Interviewer: The target is a bacterial Roadblock/LC7 domain-containing protein: MGQGNLILREREYEAFQSVLRKLLSEAYAKVVFLVDKNGTLLASAGQTERFDTTSLASLAAGNIAATGGLANLIGEKEFSILFHEGERDNMHISVVADRLILVVIFDRRSSVGLVRLRVRRVSMELETILAAVLEDAGGEAGVIEELTEDDIESLFK

The starting nanobody, numbered sequentially along its chain: QVQLVESGGGLVQAGGSLRLSCVVSGSNFSESGYGWYRQAPGKQRELVAAITNGDVALYVDSVKGRFTISKDNAKKTVYLQMNSLKPEDTADYFCNLITVANRRGGVWGQGTQVTVSS

Predicted complex (target, then binder):
């Protein structure tokens, strides 16, 4: 949880984007976005001009964290799915691989049932991409491509 | 239990091509993500390419544009097409499922050796 920020290279970002665009289309969603549990927006697709996804990402992470107290009171570690029903728009929030938060905003052109189904399929893809991110970040020599243009040698010189 | 059988390695001149295959059994192939890893002498095994259950692929920078990962659900096989090979690509190549779990005690195949000569 406090393992530091995820650092996405262009390849992981594009992979997350591809998965989010697929979810947006298949779930008939207005906007979808992916958040690190620390509240950092990782990727988004859809009506991002209408929805302030940066602010929503921070609040969604806070929402998951805040309901942890309720979960603990009934013997749960956390709630992995939250659903907020509005008069027009609905928000489905889910935790993926104990690290990512996936948010889907949709209206009556879709349903919570369809969104749940599509989110389940996409969550496995997101886990695969996350594992690739963590493999690069966790390797002692595996940060080579990330550090080439920042040039560790230039910082030493 | 998952079993992985890599093949297709060999000796090739720099600039050449190889196609690696990985036949997977004992898993729900179409529902899993897979990766190709390589291990050069004296180095740790490292991820080279990954593909999601939905066919989204990613590559480490050193192979991007040269290598292509793909899969065939009907044959339960993961492929790595390697083009424009360089001597630094010399390694044992392995495939496996990709998970976030930090346990690395999973089952590995015997791998397939790729040697690129100049």
């Amino acid at each position: 949880m406090g393992q530091g920020n995820l650092i996405l290279r262009e390849r992981e970002y594009e992979a997350f984007q591809s998965v989010l665009r697929k979810l947006l289309s298949e779930a008939y969603a207005k906007v979808v976005f992916l958040v690190d549990k620390n509240g950092t927006l990782l990727a988004s697709a859809g009506q991002t001009e209408r929805f302030d996804t940066t602010s929503l990402a921070s609040l969604a992470a806070g929402n998951i964290a805040a309901t942890g107290g309720l979960a603990n009171l009934i013997g749960e570690k956390e709630f992995s799915i939250l659903f907020h029903e509005g008069e027009r728009d609905n928000m489905h929030i889910s935790v993926v691989a104990d690290r990512l938060i996936l948010v889907v905003i949709f209206d009556r052109r879709s349903s919570v049932g369809l969104v749940r189904l599509r989110v389940r399929r996409v969550s496995m893809e997101l886990e695969t991409i996350l594992a690739a991110v963590l493999e690069d970040a966790g390797g002692e020599a595996g940060v080579i491509e990330e550090l080439t243009e920042d040039d560790i040698e230039s910082l030493f010189k | 239990q998952v079993q992985l059988v890599e093949s297709g390695g060999g000796l090739v001149q720099a600039g050449g091509s190889l196609r690696l295959s990985c036949v997977v059994s004992g898993s729900n192939f179409s529902e899993s993500g897979y990766g190709w890893y390589r291990q050069a002498p004296g180095k740790q095994r490292e991820l080279v390419a990954a593909i999601t259950n939905g066919d989204v692929a990613l590559y480490v920078d050193s192979v991007k544009g040269r290598f292509t990962i793909s899969k065939d659900n009907a044959k339960k096989t993961v492929y790595l097409q390697m083009n424009s090979l360089k001597p630094e690509d010399t390694a044992d190549y392995f495939c496996n499922l990709i998970t976030v779990a930090n346990r690395r005690g999973g089952v590995w195949g015997q791998g397939t050796q790729v040697t690129v000569s100049s």

Designer: Every structure and binding effect here is computed rather than measured.

Interviewer: Binder Y59, in CDR2, grazes target R11. Would you expect Y59H to help engage the target?

Designer: Yes, it is predicted to help, and becomes the running best. H59 hydrogen-bonds to R11 through backbone, so the smaller ring may simply allow a closer approach.

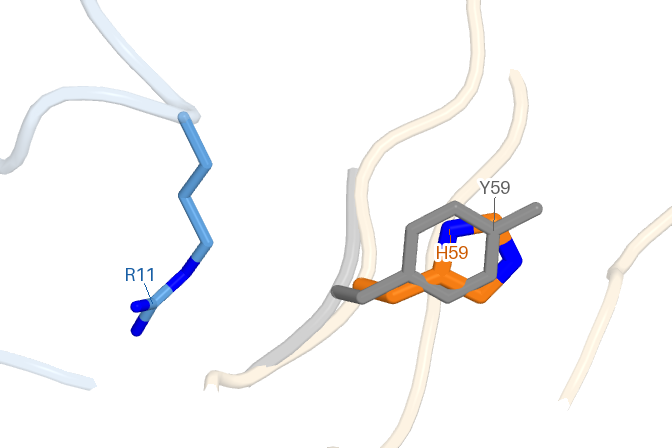
Y59H beside target R11, with the old side chain gray, the new one orange and target residues blue. Here and below, any dashes link polar atoms that lie close in one sampled model; the text follows the consensus of the predictions, so the two can differ.

Interviewer: In CDR2, the G54 backbone hydrogen-bonds to target K22 and E125. Would G54V tighten or loosen the grip?

Designer: Loosen it greatly, by prediction. No reliable pose emerges. A branched side chain may crowd this close backbone contact.

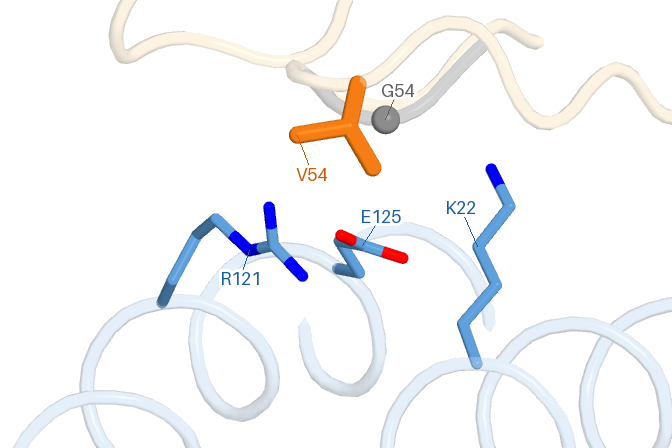
G54V with target K22, R121 and E125.

Interviewer: In CDR3, T99 rests against target E127, while V100 bonds to it through backbone and packs against L130, A131 and L134. Does T99H with V100T retain, exceed or fall short of the running best's binding?

Designer: It falls far short in the model. The pose shifts, H99 and T100 only brush the target, and binder D61 loses its salt bridge to target R11. Polar threonine may suit that hydrophobic patch poorly, but either substitution could be responsible.

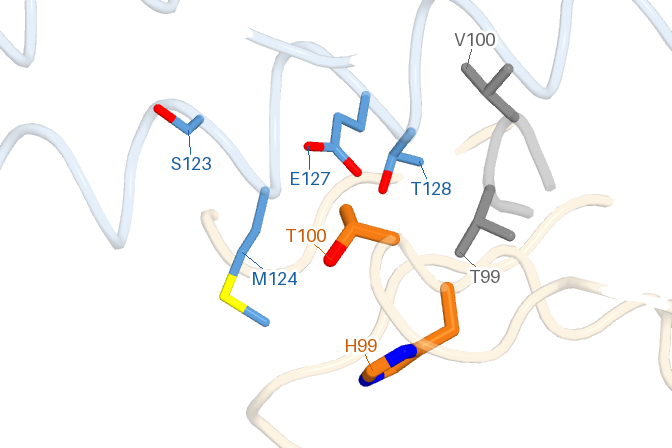
V100T and T99H with target S123, M124, E127 and T128.

Interviewer: G33, in CDR1, just reaches target T128. Tighter or looser after G33S?

Designer: Much looser, as predicted. Serine gains a hydrogen bond to T128, but binder T52 loses target I129 and binder V100 loses target L134. Even a small side chain may prop the surfaces apart.

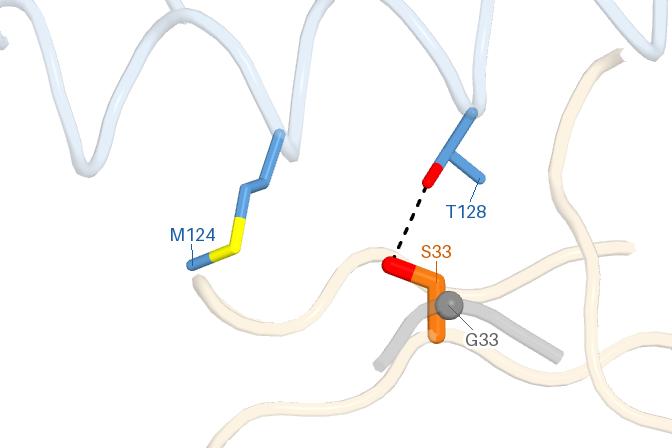
G33S with target M124 and T128.

Interviewer: In CDR3, T99 leans on target E127 and A101 skims it. Should T99L with A101Y go into affinity maturation?

Designer: No, the pair is predicted to undermine binding badly. In a shifted pose, L99 meets target L147 and Y101 finds no lasting partner. Binder V100 loses its hold on target E127 and L134, which may explain the drop, though neither substitution can be singled out.

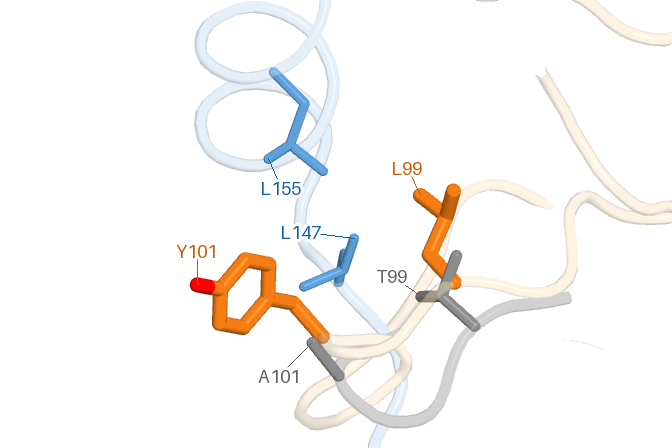
A101Y and T99L with target L147 and L155.

Interviewer: Could G54N weaken the interaction, given glycine's backbone bonds to target K22 and E125?

Designer: Yes, the expected weakening is large. Asparagine lies against E125 without either bond, and binder V56 loses target S18. Like valine, it probably does not fit.

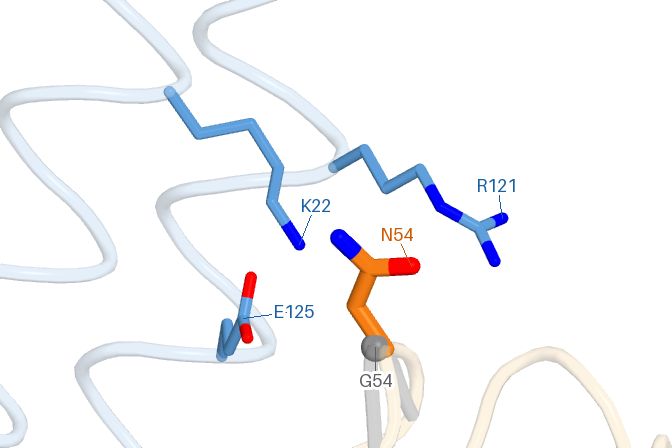
G54N with target K22, R121 and E125.

Interviewer: N53, in CDR2, hydrogen-bonds to the backbone of target E125. Would you expect N53F to help?

Designer: No, it should hinder engagement in the model. The ring packs against target R121, M124 and E125, and binder E31 gains a salt bridge to R121. Those gains apparently cannot offset a bulky, nonpolar group at this charged spot.

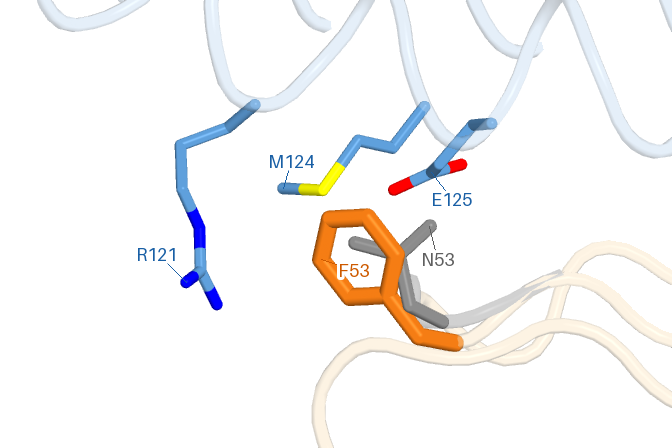
N53F with target R121, M124 and E125.

Interviewer: T52, in CDR2, hydrogen-bonds to target E125 and nestles against T128 and I129. Would T52N tighten or loosen the grip?

Designer: The prediction is much looser, with no convincing pose. Asparagine can hydrogen-bond too, but probably lacks the compact, branched shape needed here.

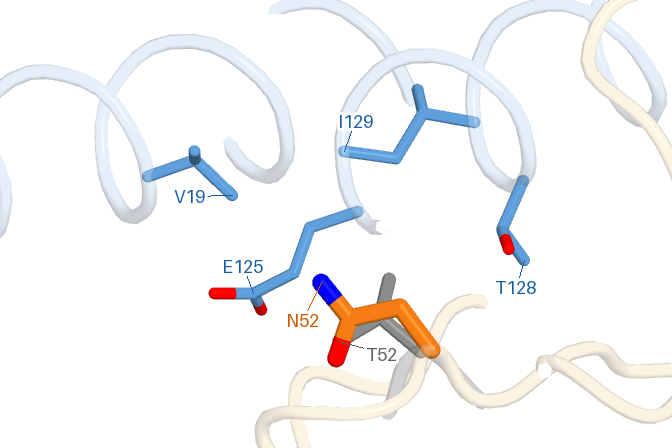
T52N with target V19, E125, T128 and I129.

Interviewer: Back to G33 and its light touch on target T128. How does G33N compare with the running best?

Designer: Its computed binding falls far short, and its placement is uncertain. Together with serine, this suggests there is room only for glycine.

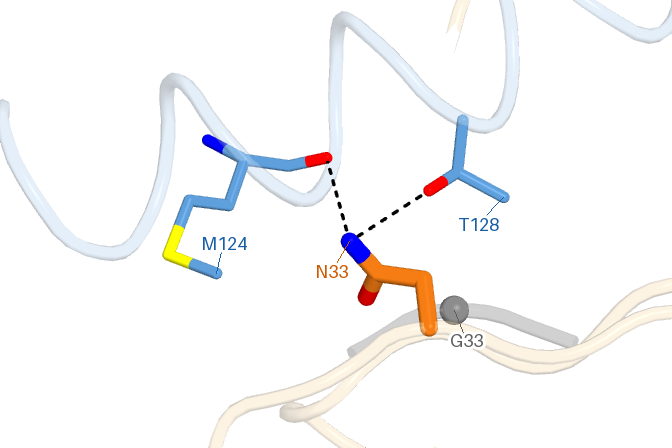
G33N with target M124 and T128.

Interviewer: T52A removes the hydroxyl and methyl from the residue facing target E125, T128 and I129. Tighter or looser?

Designer: Far looser, by prediction, with no dependable pose. Since both smaller and larger replacements fare badly, threonine's combination of hydrogen bonding and packing seems to matter.

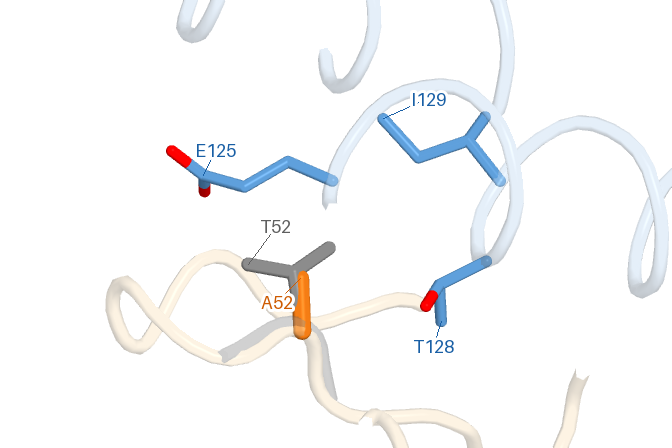
T52A with target E125, T128 and I129.

Interviewer: I98, in CDR3, sits against target T128, A131 and A132. Should I98L go into affinity maturation?

Designer: Yes, it boosts predicted binding and joins Y59H in the running best. Leucine keeps the same partners, and binder R103 gains contact with target E135. Moving the branch point may suit the shallow alanine surface.

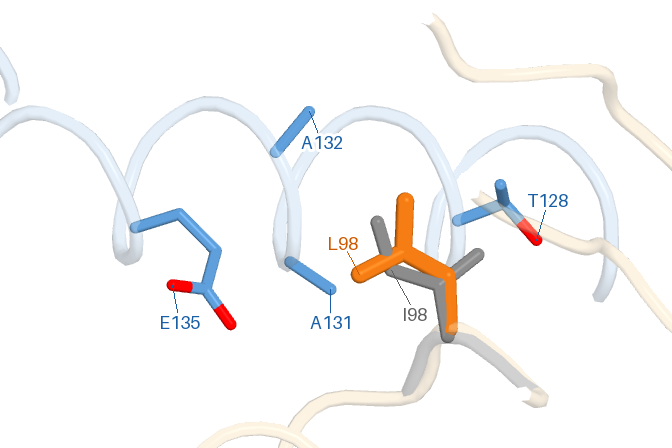
I98L with target T128, A131, A132 and E135.

Interviewer: Could G54D weaken the interaction where glycine's backbone meets target K22 and E125?

Designer: Yes, severely in the model, leaving no credible pose. Repulsion from E125 may contribute, but uncharged replacements also fare badly, so space or glycine's backbone flexibility is the likelier explanation.

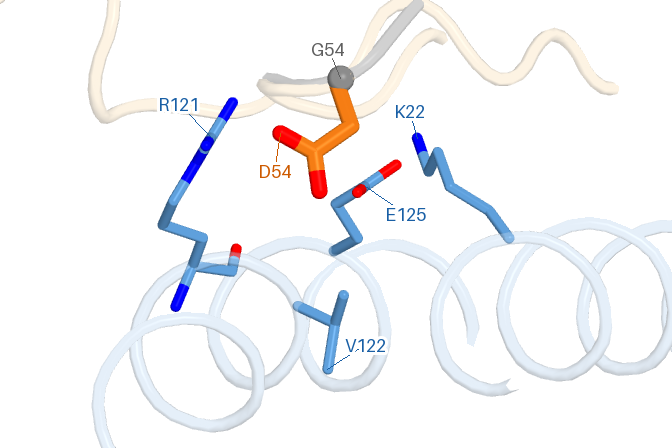
G54D with target K22, R121, V122 and E125.

Interviewer: E31, in CDR1, lies against target M124, and L98 covers T128, A131 and A132. Would you expect E31L with L98I to help?

Designer: No, it is predicted to hinder engagement greatly, and no pose is trustworthy. L98I only restores the previous running best, so E31L accounts for the collapse. Glutamate's charge may matter near target R121, though its contact with M124 does not explain the result.

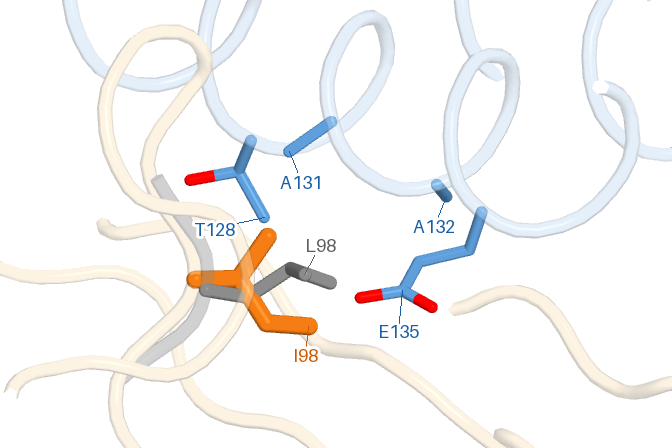
L98I with target T128, A131, A132 and E135.

Interviewer: A101 now has no consistent target contact. Would A101R tighten or loosen the grip?

Designer: Neither, the model suggests, so alanine stays. Arginine only brushes target E127 and probably remains mostly in solvent.

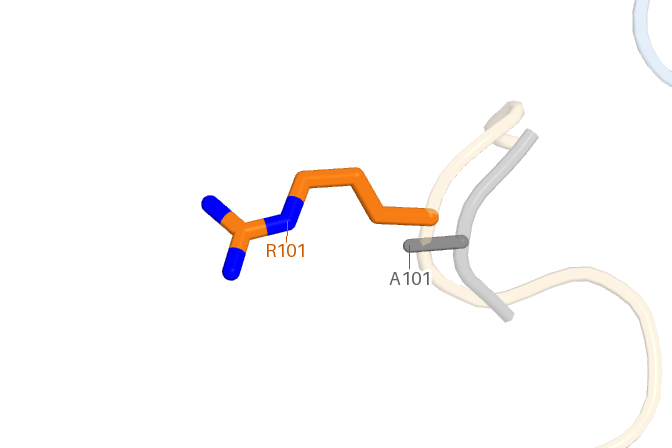
A101R, with no target residue close enough to be drawn.

Interviewer: R103, in CDR3, rests on target L134 and E135. Does R103I retain, exceed or fall short of the running best's binding?

Designer: It roughly retains it, by prediction, and is not carried forward. Isoleucine keeps both partners, while binder Y37 gains a hydrogen bond to E135. Packing may matter more here than charge.

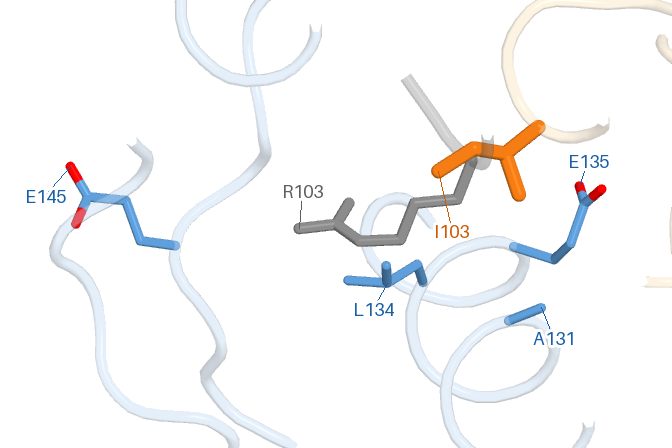
R103I with target A131, L134, E135 and E145.

Interviewer: In CDR2, N53 now bonds to the backbone of target R121 and E125, and L58 contacts target E12 and A132. Tighter or looser after N53S with L58I?

Designer: Tighter, as modelled, and both enter the running best. S53 only skims target R121, M124 and E125, while I58 packs against R11, A15 and I129. Isoleucine may fit better between the two target helices, but the credit cannot be divided.

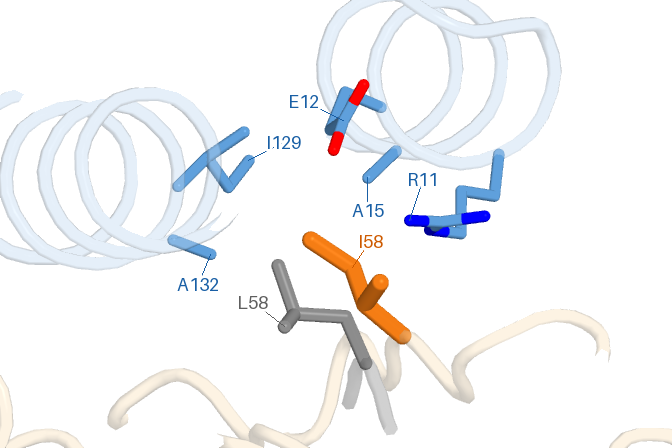
L58I with target R11, E12, A15, I129 and A132.

Interviewer: I58 touches target R11, A15 and I129, while A101 has no regular partner. Should I58Q with A101H go into affinity maturation?

Designer: No, predicted binding drops sharply, without a reliable pose. Polar glutamine on that largely hydrophobic spot is the likelier cause, since position 101 tolerates arginine, but neither substitution appears alone.

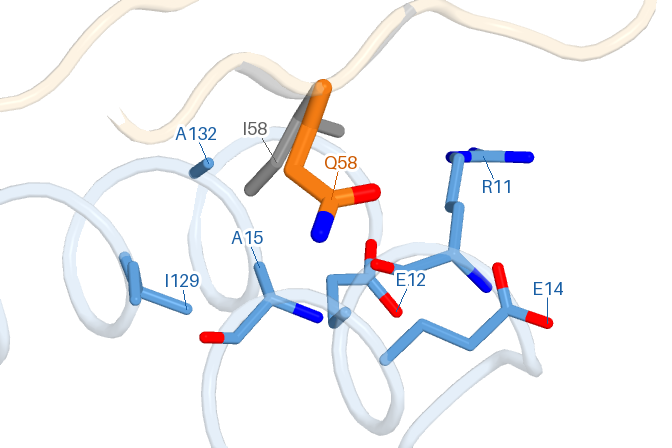
I58Q with target R11, E12, E14, A15, I129 and A132.

Interviewer: Which design is best overall?

Designer: The one carrying N53S, L58I, Y59H and I98L, with a confident interface and far better predicted binding than the start: QVQLVESGGGLVQAGGSLRLSCVVSGSNFSESGYGWYRQAPGKQRELVAAITSGDVAIHVDSVKGRFTISKDNAKKTVYLQMNSLKPEDTADYFCNLLTVANRRGGVWGQGTQVTVSS

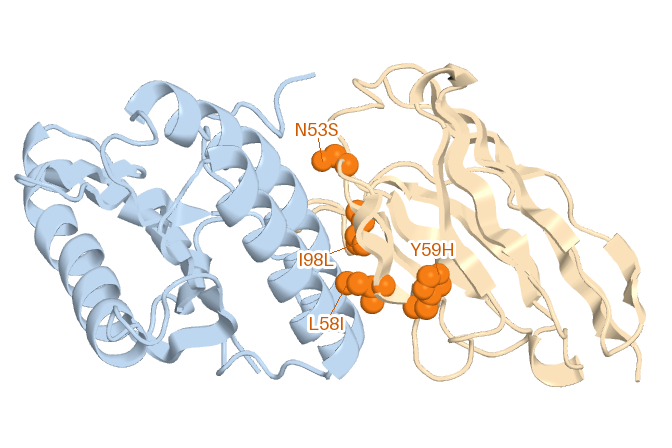
The final complex, with the target pale blue, the binder pale orange and changed side chains as orange spheres.

Interviewer: What does this target want from a binder?

Designer: The predictions favor a close fit against two target helices, one bearing R11 to K22 and the other R121 to E135.

On the binder, they favor threonine at 52 to bond with target E125, glycine at 54 for backbone bonds to target K22 and E125, glycine at 33 and glutamate at 31. Aliphatic V56, I58, L98 and V100 cover the target's hydrophobic patches around A15, V19 and I129 to L134. Framework D61 pairs with target R11, and CDR3 R104 bonds to the backbone of target G138. Histidine is preferred to tyrosine at 59, while 101 and 103 allow some variation.

They disfavor side chains at 33 or 54, replacing T52 or E31, and a bulky ring at 53. Polar residues at 58 or 100 also look risky, though that evidence comes from paired substitutions. A new contact seems of little value if it disturbs the existing fit.